Mutating a nanobody against a Marinobacter NUDIX protein

The target is a NUDIX domain-containing protein from Marinobacter: MAHPIPAVIAIVERQGQFLLVRRCNPPDAGLWGHAGGKVEWGESLMQAALRELYEETGVRALADRLLPPLEVITSGSDSAHHFVLCPVVCRYRSGEPMPGDDVSDVGWFTIQAMHADPESFSQDVPQVCEQALAGF

The starting nanobody, numbered sequentially along its chain, is: EVQLVESGGGVVQPGGSLRLSCAASGFTSGILLDAWYRQAAGIERELIASILLGKITEYVDSVKGRFTISRDNSENTMYLQMNSLRAEDTGLYYCARTKVSPSNTQYWGQGTLVTVSS

Predicted starting complex, target first:
Amino acid sequence: MAHPIPAVIAIVERQGQFLLVRRCNPPDAGLWGHAGGKVEWGESLMQAALRELYEETGVRALADRLLPPLEVITSGSDSAHHFVLCPVVCRYRSGEPMPGDDVSDVGWFTIQAMHADPESFSQDVPQVCEQALAGF
Amino acid sequence: EVQLVESGGGVVQPGGSLRLSCAASGFTSGILLDAWYRQAAGIERELIASILLGKITEYVDSVKGRFTISRDNSENTMYLQMNSLRAEDTGLYYCARTKVSPSNTQYWGQGTLVTVSS
Repeated sequence: MAHPIPAVIAIVERQGQFLLVRRCNPPDAGLWGHAGGKVEWGESLMQAALRELYEETGVRALADRLLPPLEVITSGSDSAHHFVLCPVVCRYRSGEPMPGDDVSDVGWFTIQAMHADPESFSQDVPQVCEQALAGF
Repeated sequence: EVQLVESGGGVVQPGGSLRLSCAASGFTSGILLDAWYRQAAGIERELIASILLGKITEYVDSVKGRFTISRDNSENTMYLQMNSLRAEDTGLYYCARTKVSPSNTQYWGQGTLVTVSS
């Protein structure tokens, strides 16, 4: 029987900018999105977010709080998927961002820049960043 | 409303490769799960690959390591790269898009046929 898959994204803020990563694998064009991935056995949500952030960017941060989780449930007999995506708001501490695991580029972006070129960013990136700012 | 159109199906020998494409139109903002399903003759449609947020992927064991799902948001297109194809991969391949919400509304393409024959 399939089990829900917990996953996280790290929403990293510094001075009004958000750290995003670009994934690049042919034949796909990369989009800017948050560092993140699946929760490993034995990790808290905050631990998973900080681990993925470090693996993908070399950045160290403090996990500040969780945003409301997003549930993605598909139906079907033995092939159903159930994801629980937990956004973790993080505050930058140290480390120059550098591309790491499965990442081709990293960069800092304002929400304004995201809205100016929405096709370059993954779904809901500006919205999640706006939710994070509202809590500061 | 989202409209999905698959392409790239065809006939290929075992061990060969194909790349399926799924063009989406009527796209609206929101969290979307993109997925590929396949249906062999006489059986239920099965989910084989999915991608959330451009990174979080899942594959059924029978295709893991051989198939890769991906997206190009600037072209509003999702892809399935199929390598090392086997006869049992023969079937009708559908793309699907789920708009994440309390209801998880699902949209389907019409299907594209993949035939792997020696």

All structures and binding outcomes here are computed predictions, not measurements.

What does L33F do in the binder's CDR1? The starting leucine rests against target V72 and F83. Predicted binding is stronger, and this variant becomes the parent, the design that further mutations build on. The phenylalanine keeps both contacts and adds target T74, so its longer reach probably covers more of this largely nonpolar patch.

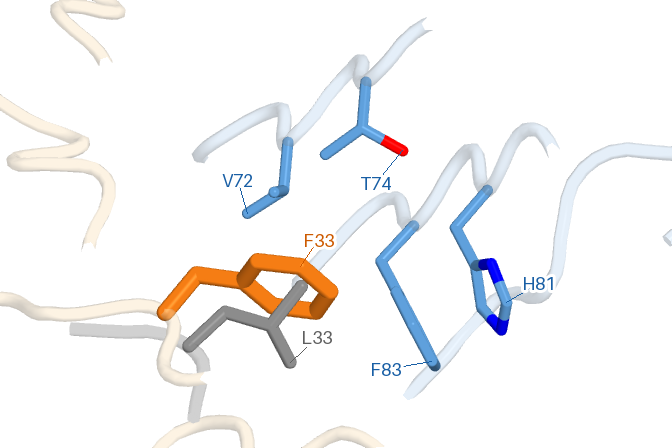
L33F with target V72, T74, H81 and F83, showing the old side chain in gray, the new one in orange and target residues in blue. Only one of the repeated predictions is pictured each time, with dashes for its possible hydrogen bonds; a bond that most other predictions lack is treated as absent in the text.

How does F33L+E58D+Q106E fare? Binder F33 lies on the patch just described, and Q106 in CDR3 grazes target T74. E58 in CDR2 forms a salt bridge with target K38 and touches M1, I5, H81 and F83. Predicted affinity falls, so the parent stays. The variant has no reliable pose. Undoing the previous gain probably contributes, and a shorter aspartate may reach K38 less easily, but the effects cannot be separated.

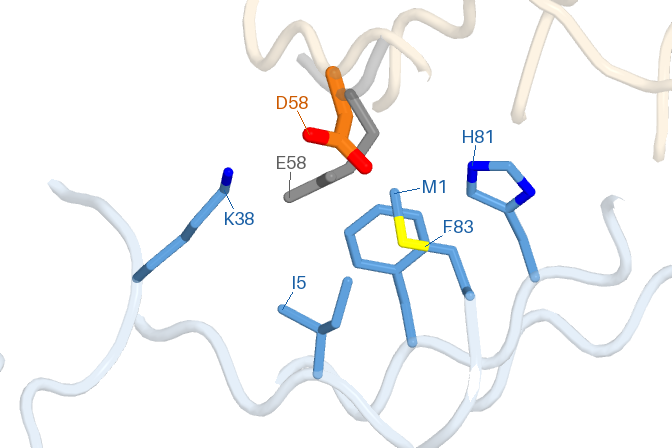
E58D, overlaid on the parent's pose, with target M1, I5, K38, H81 and F83.

What about E58A alone, which removes the glutamate paired with target K38? Predicted binding is much weaker, and the mutation is dropped. No dependable placement emerges. Alanine has neither the charge nor the reach of glutamate, which suggests that this particular parent relies on the salt bridge or the packing around it.

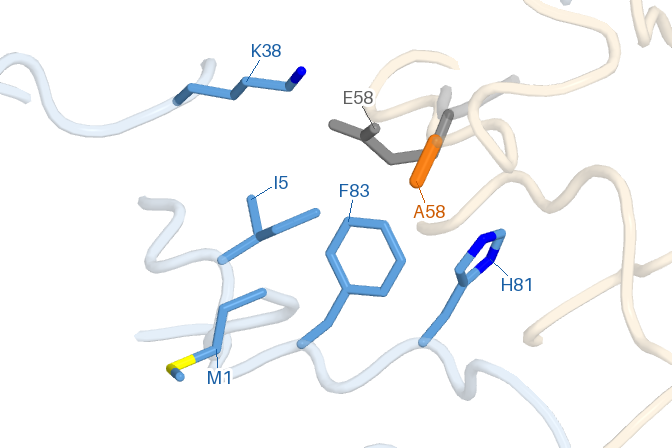
E58A with target M1, I5, K38, H81 and F83.

What happens with S50W+Y59D+R97Y? All three binder residues make only glancing contact: S50 with target H81 and F83, Y59 with M1, and R97 with Q123. Predicted affinity falls sharply, and the parent is kept. The complex cannot be modeled with confidence. Tryptophan may crowd H81 and F83, though either change in charge could also be responsible.

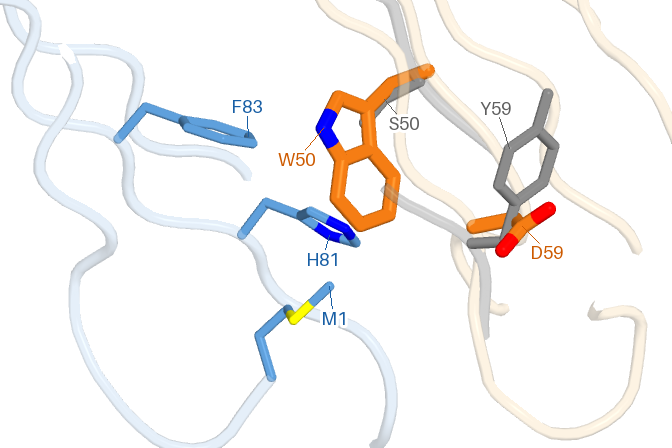
S50W+Y59D, overlaid on the parent's pose, with target M1, H81 and F83.

Does T28R matter, given that this CDR1 threonine has no consistent contact with the target? Predicted binding is reduced, so the parent keeps its threonine. The variant's pose is uncertain, and the contacts do not explain the loss.

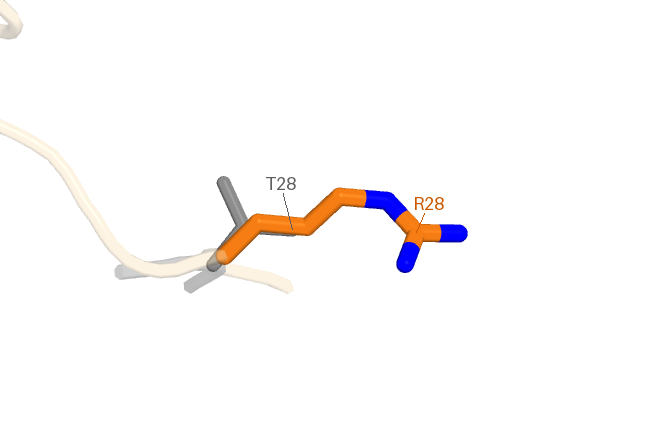
T28R, with no target residue near enough to draw.

What does S101L do in CDR3, where the serine just brushes target L70? Predicted binding is weaker, and the mutation is set aside. One leucine beside another might be expected to add hydrophobic packing, but there is no trustworthy pose to show any, and the cause of the decline is unclear.

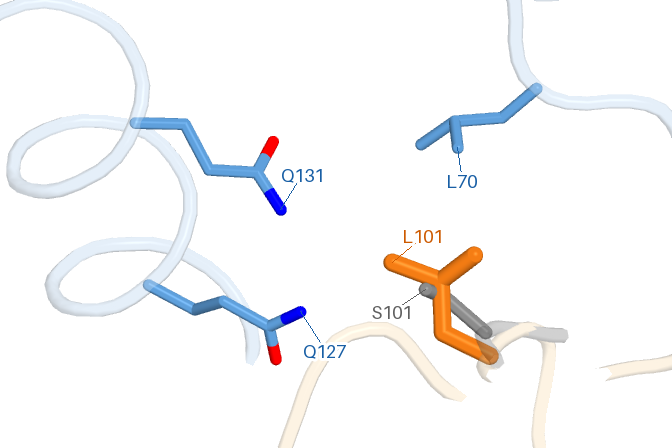
S101L, overlaid on the parent's pose, with target L70, Q127 and Q131.

How does the binder respond to L32S+L53A+I56D? Its L32 skims target Q123. In CDR2, L53 sits against target I9, L85 and D124, and I56 against target A7, K38 and F83. Predicted binding is greatly reduced, and none of the three is kept. With no firm pose, the likeliest reading is a loss of nonpolar packing: alanine fills less space, and aspartate is costly to bury beside F83. No single mutation can be blamed.

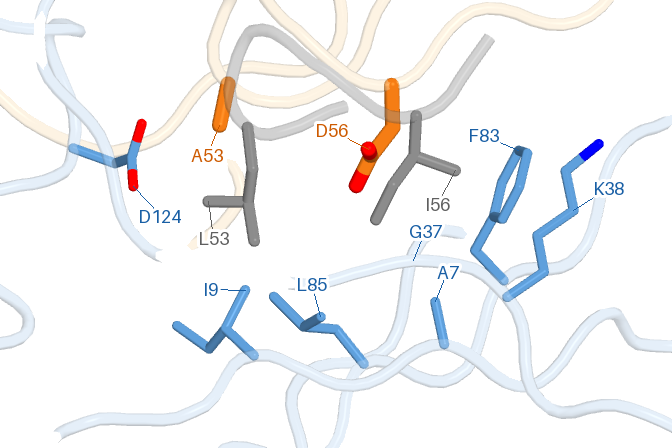
L53A+I56D, overlaid on the parent's pose, with target A7, I9, K38, F83, L85 and D124.

What comes of L32A+F33L+T98I? Binder L32 and T98 lightly touch target Q123 and T74 respectively, while F33 covers target V72, T74 and F83. Predicted affinity falls, leaving the parent in place. In the variant, A32 has no stable partner, I98 only grazes V72 and T74, and L33 no longer reaches T74. Hydrogen bonds from binder E44 to target S77 and from the binder's T57 backbone to target K38 also disappear. The result fits the earlier preference for phenylalanine over leucine, although the other mutations may contribute.

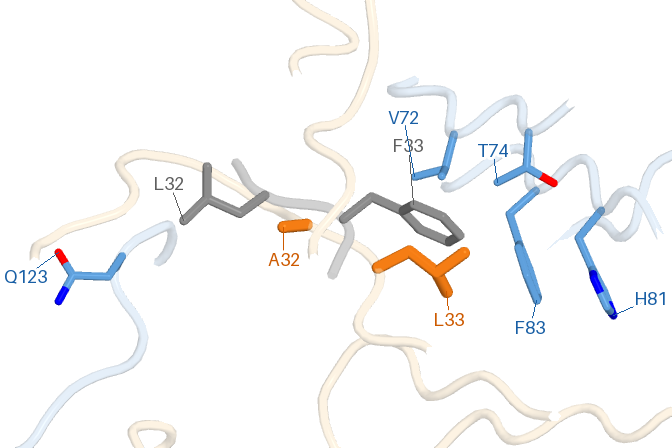
L32A+F33L with target V72, T74, H81, F83 and Q123.

What is the effect of G54K+K55Y+Q106H? Binder G54 shares a backbone hydrogen bond with target D28, and Q106 brushes target T74. Binder K55 forms salt bridges with target E52 and E56 and bonds to the G36 backbone, while lying near the target's positively charged R23. Predicted binding is far weaker, and the variant is discarded. Its pose is unresolved. Tyrosine cannot replace lysine's salt bridges, and a long side chain may not fit where glycine did, so either could account for the loss.

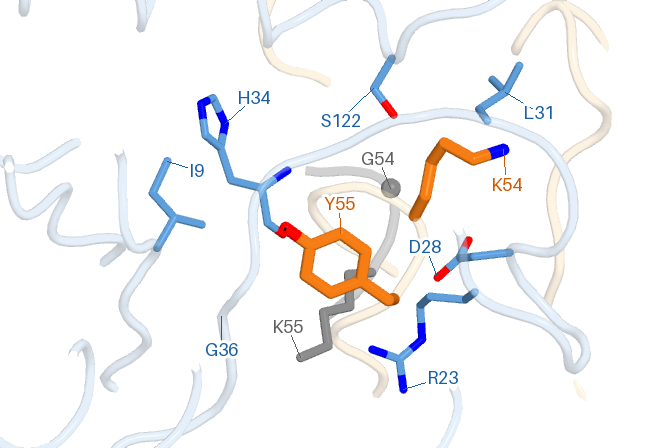
G54K+K55Y with target I9, R23, D28, L31, H34, G36 and S122.

Where does T28R+G30N+E58A lead? Binder T28 has no regular partner, G30 skims target Q123, D124 and Q127, and E58 holds the salt bridge to target K38. Predicted affinity rises, and all three mutations enter the new parent.

The binder shifts its pose. R28 makes a backbone-to-backbone hydrogen bond with target Q123, bonds to the backbone of P118 and lies against E119 and Q123. N30 meets target G33 and S122, bonding to the latter through its backbone, and binder S29 gains a hydrogen bond to target D124. A58 only grazes target I5, A80, H81 and F83. Since T28R and E58A each lower predicted affinity alone, context evidently matters. Plausibly, the new CDR1 contacts support a pose that depends less on the K38 salt bridge.

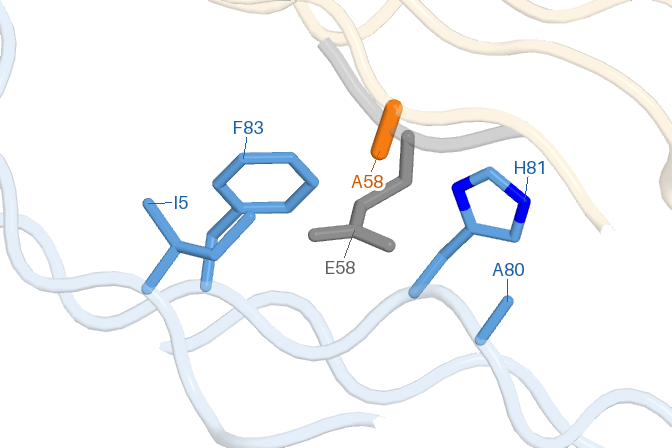
E58A, with the earlier binder overlaid on the new pose, beside target I5, A80, H81 and F83.

How does F33M compare, replacing the ring that rests on target V72, T74 and F83? Predicted binding is much stronger, and this variant becomes the parent. Methionine touches the same residues, but other parts of the binder gain packing: L47 on target A80, S50 on F83 and A58 on H81. Binder L53 and K55 give up contact with target I9 and G37 respectively. A long, flexible side chain may span the patch better than leucine while letting its neighbors settle closer than a rigid ring allows.

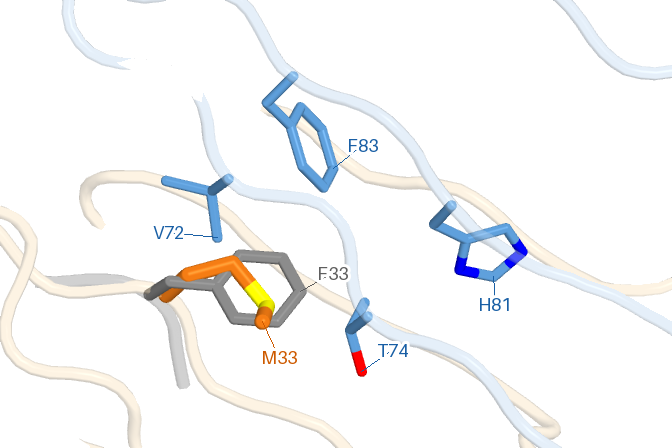
F33M with target V72, T74, H81 and F83.

What does S50D do, where the binder's serine hydrogen bonds to target H81 and nestles against H81 and F83? Predicted affinity falls steeply, so serine stays. The variant cannot be placed reliably. Aspartate probably puts a charge in a snug aromatic spot, where it would shed water with too little compensation.

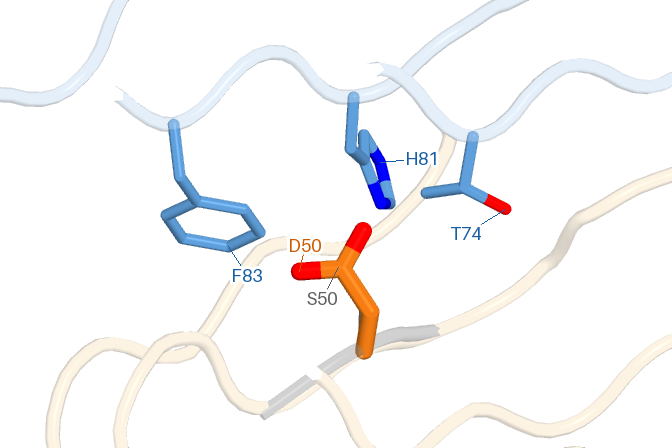
S50D, overlaid on the parent's pose, with target T74, H81 and F83.

What if N30G restores the starting glycine? The binder's asparagine now hydrogen bonds to target S122 and to the backbone of target L31. Predicted binding is greatly reduced, and N30 is retained. Glycine only brushes target D124 and Q127, and the backbone bond between binder R28 and target Q123 is lost, as is the bond from binder N73 to the target's R23 backbone. This step isolates position 30 and suggests that asparagine both grips the target and helps hold CDR1 in place.

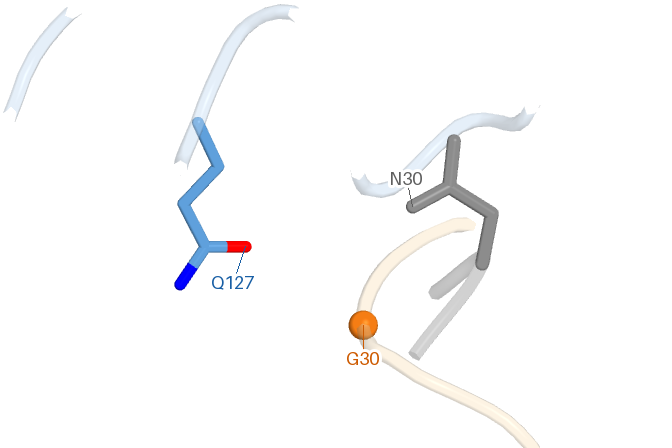
N30G, with the parent overlaid on the new pose, beside target Q127.

How does N104W play out in CDR3, where the asparagine hydrogen bonds to the backbone of target E71? Predicted binding is much weaker, and the parent stands. No convincing pose is found. Tryptophan is unlikely to reproduce the geometry of that small amide's bond, and its bulk may obstruct the approach to the target strand.

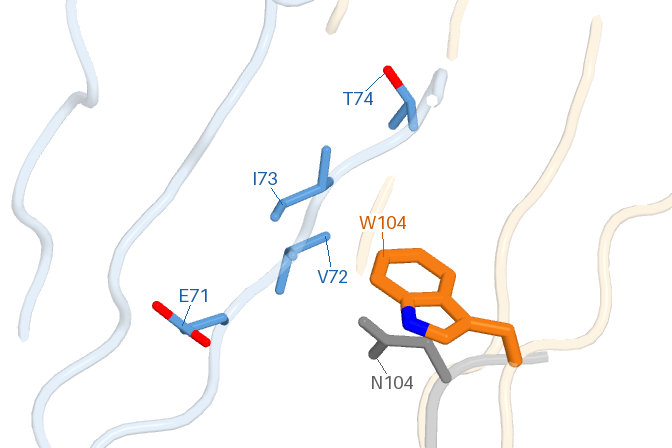
N104W with target E71, V72, I73 and T74.

What about K99L, at a CDR3 lysine that only just reaches target Q123? There is a large fall in predicted affinity, so the lysine remains. The variant's placement is uncertain, and so faint a contact does not explain the result. An effect on loop shape or overall charge is possible.

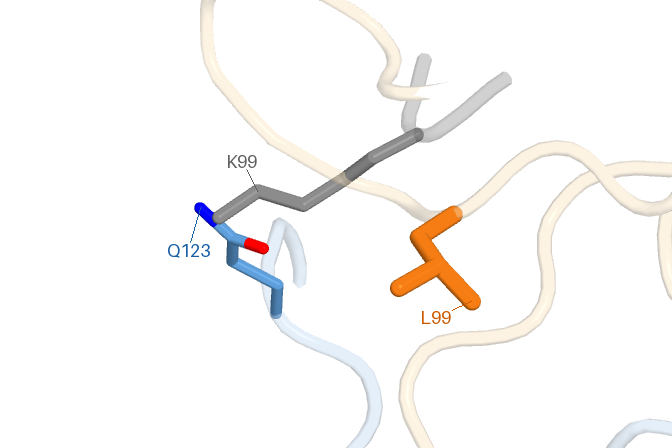
K99L with target Q123.

What follows from S29E? This CDR1 serine lies lightly against target L31, S122, Q123 and D124. Predicted binding is far weaker, and the mutation is not kept. The pose shifts, and E29 makes a backbone hydrogen bond to Q123, but binder R28 loses its backbone pairing with that residue and N30 loses bonds to target L31 and S122. A larger, negative side chain near target D124 may push the loop out of position.

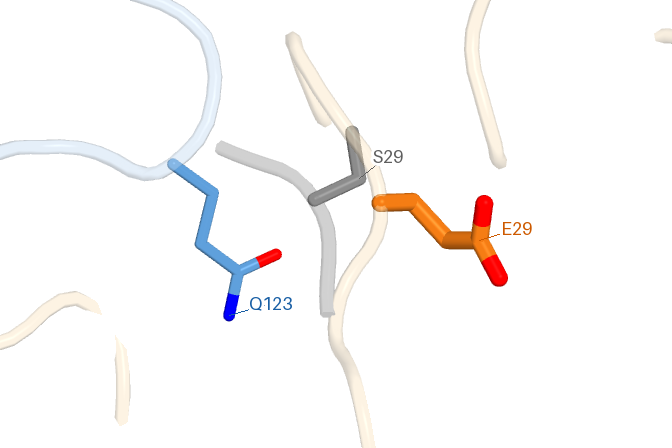
S29E, with the parent overlaid on the new pose, beside target Q123.

How does I31D fare, given the binder isoleucine's marginal contact with target L85, S122 and D124? Predicted affinity falls a long way, and isoleucine stays. There is no reliable structure to inspect, but aspartate would plausibly suit neither the nonpolar L85 nor the negative D124.

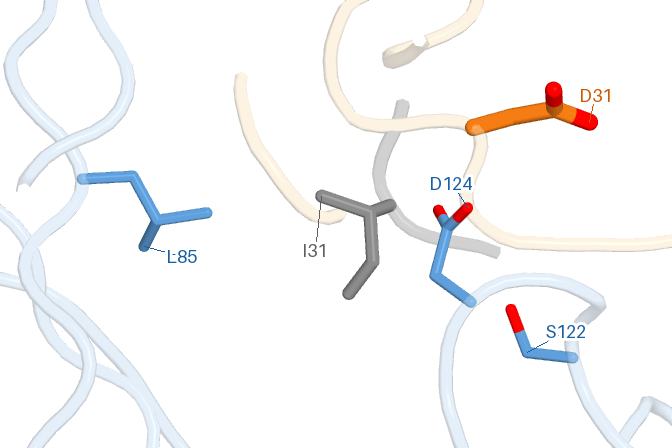
I31D, overlaid on the parent's pose, with target L85, S122 and D124.

What does T98A change, at a CDR3 threonine that skims target V72? Predicted binding is sharply reduced, so the parent is retained. Alanine grazes target T74, and the larger changes lie elsewhere. Binder R28 gains contacts with target L31, E119 and Q123, but N30 loses hydrogen bonds to target L31 and S122, and S50 comes away from F83. Threonine may therefore act indirectly, by supporting the arrangement of the loops.

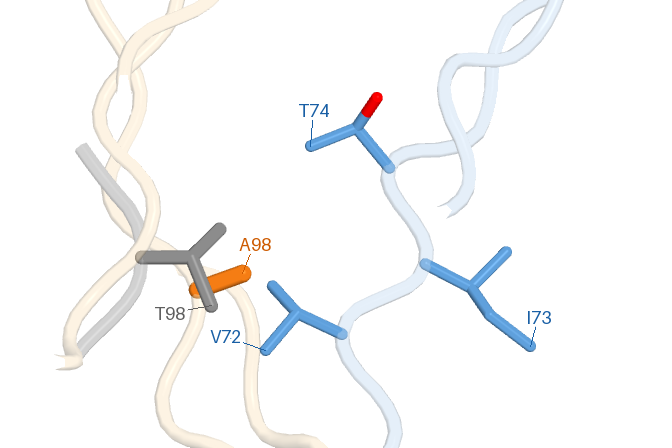
T98A with target V72, I73 and T74.

The best design overall carries T28R+G30N+L33M+E58A, with a confidently modeled interface and much stronger predicted binding than the start: EVQLVESGGGVVQPGGSLRLSCAASGFRSNILMDAWYRQAAGIERELIASILLGKITAYVDSVKGRFTISRDNSENTMYLQMNSLRAEDTGLYYCARTKVSPSNTQYWGQGTLVTVSS

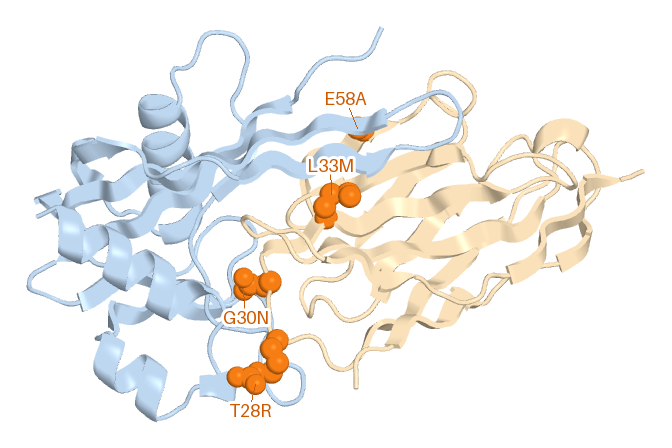
The whole final complex, with the target in pale blue, the binder in pale orange and side chains that differ from the start as orange spheres.

Against this target, the predictions favor nonpolar cover for the strand residues L70, V72, T74, H81 and F83. The binder supplies it through M33, L47, L52, I56, A58, V100 and P102. At position 33, phenylalanine is preferred to leucine, and flexible methionine to phenylalanine in the later pose. A small, neutral S50 fits alongside, bonding to target H81.

They also favor well-placed polar groups around that patch. Binder N30 bonds to target L31 and S122, N104 bonds to the target's E71 backbone, and K55 pairs with target E52 and E56, though that lysine is never tested alone. Binder R28 and A58 are favored only as a package with N30, and in the earlier pose threonine and glutamate do better.

The predictions argue against acidic side chains at binder positions 29, 31 and 50, glycine at 30, and large hydrophobic replacements at 99, 101 and 104. They also discourage treating a light contact as a free position, since changing binder T98 or K99 alone can cost a great deal of predicted affinity.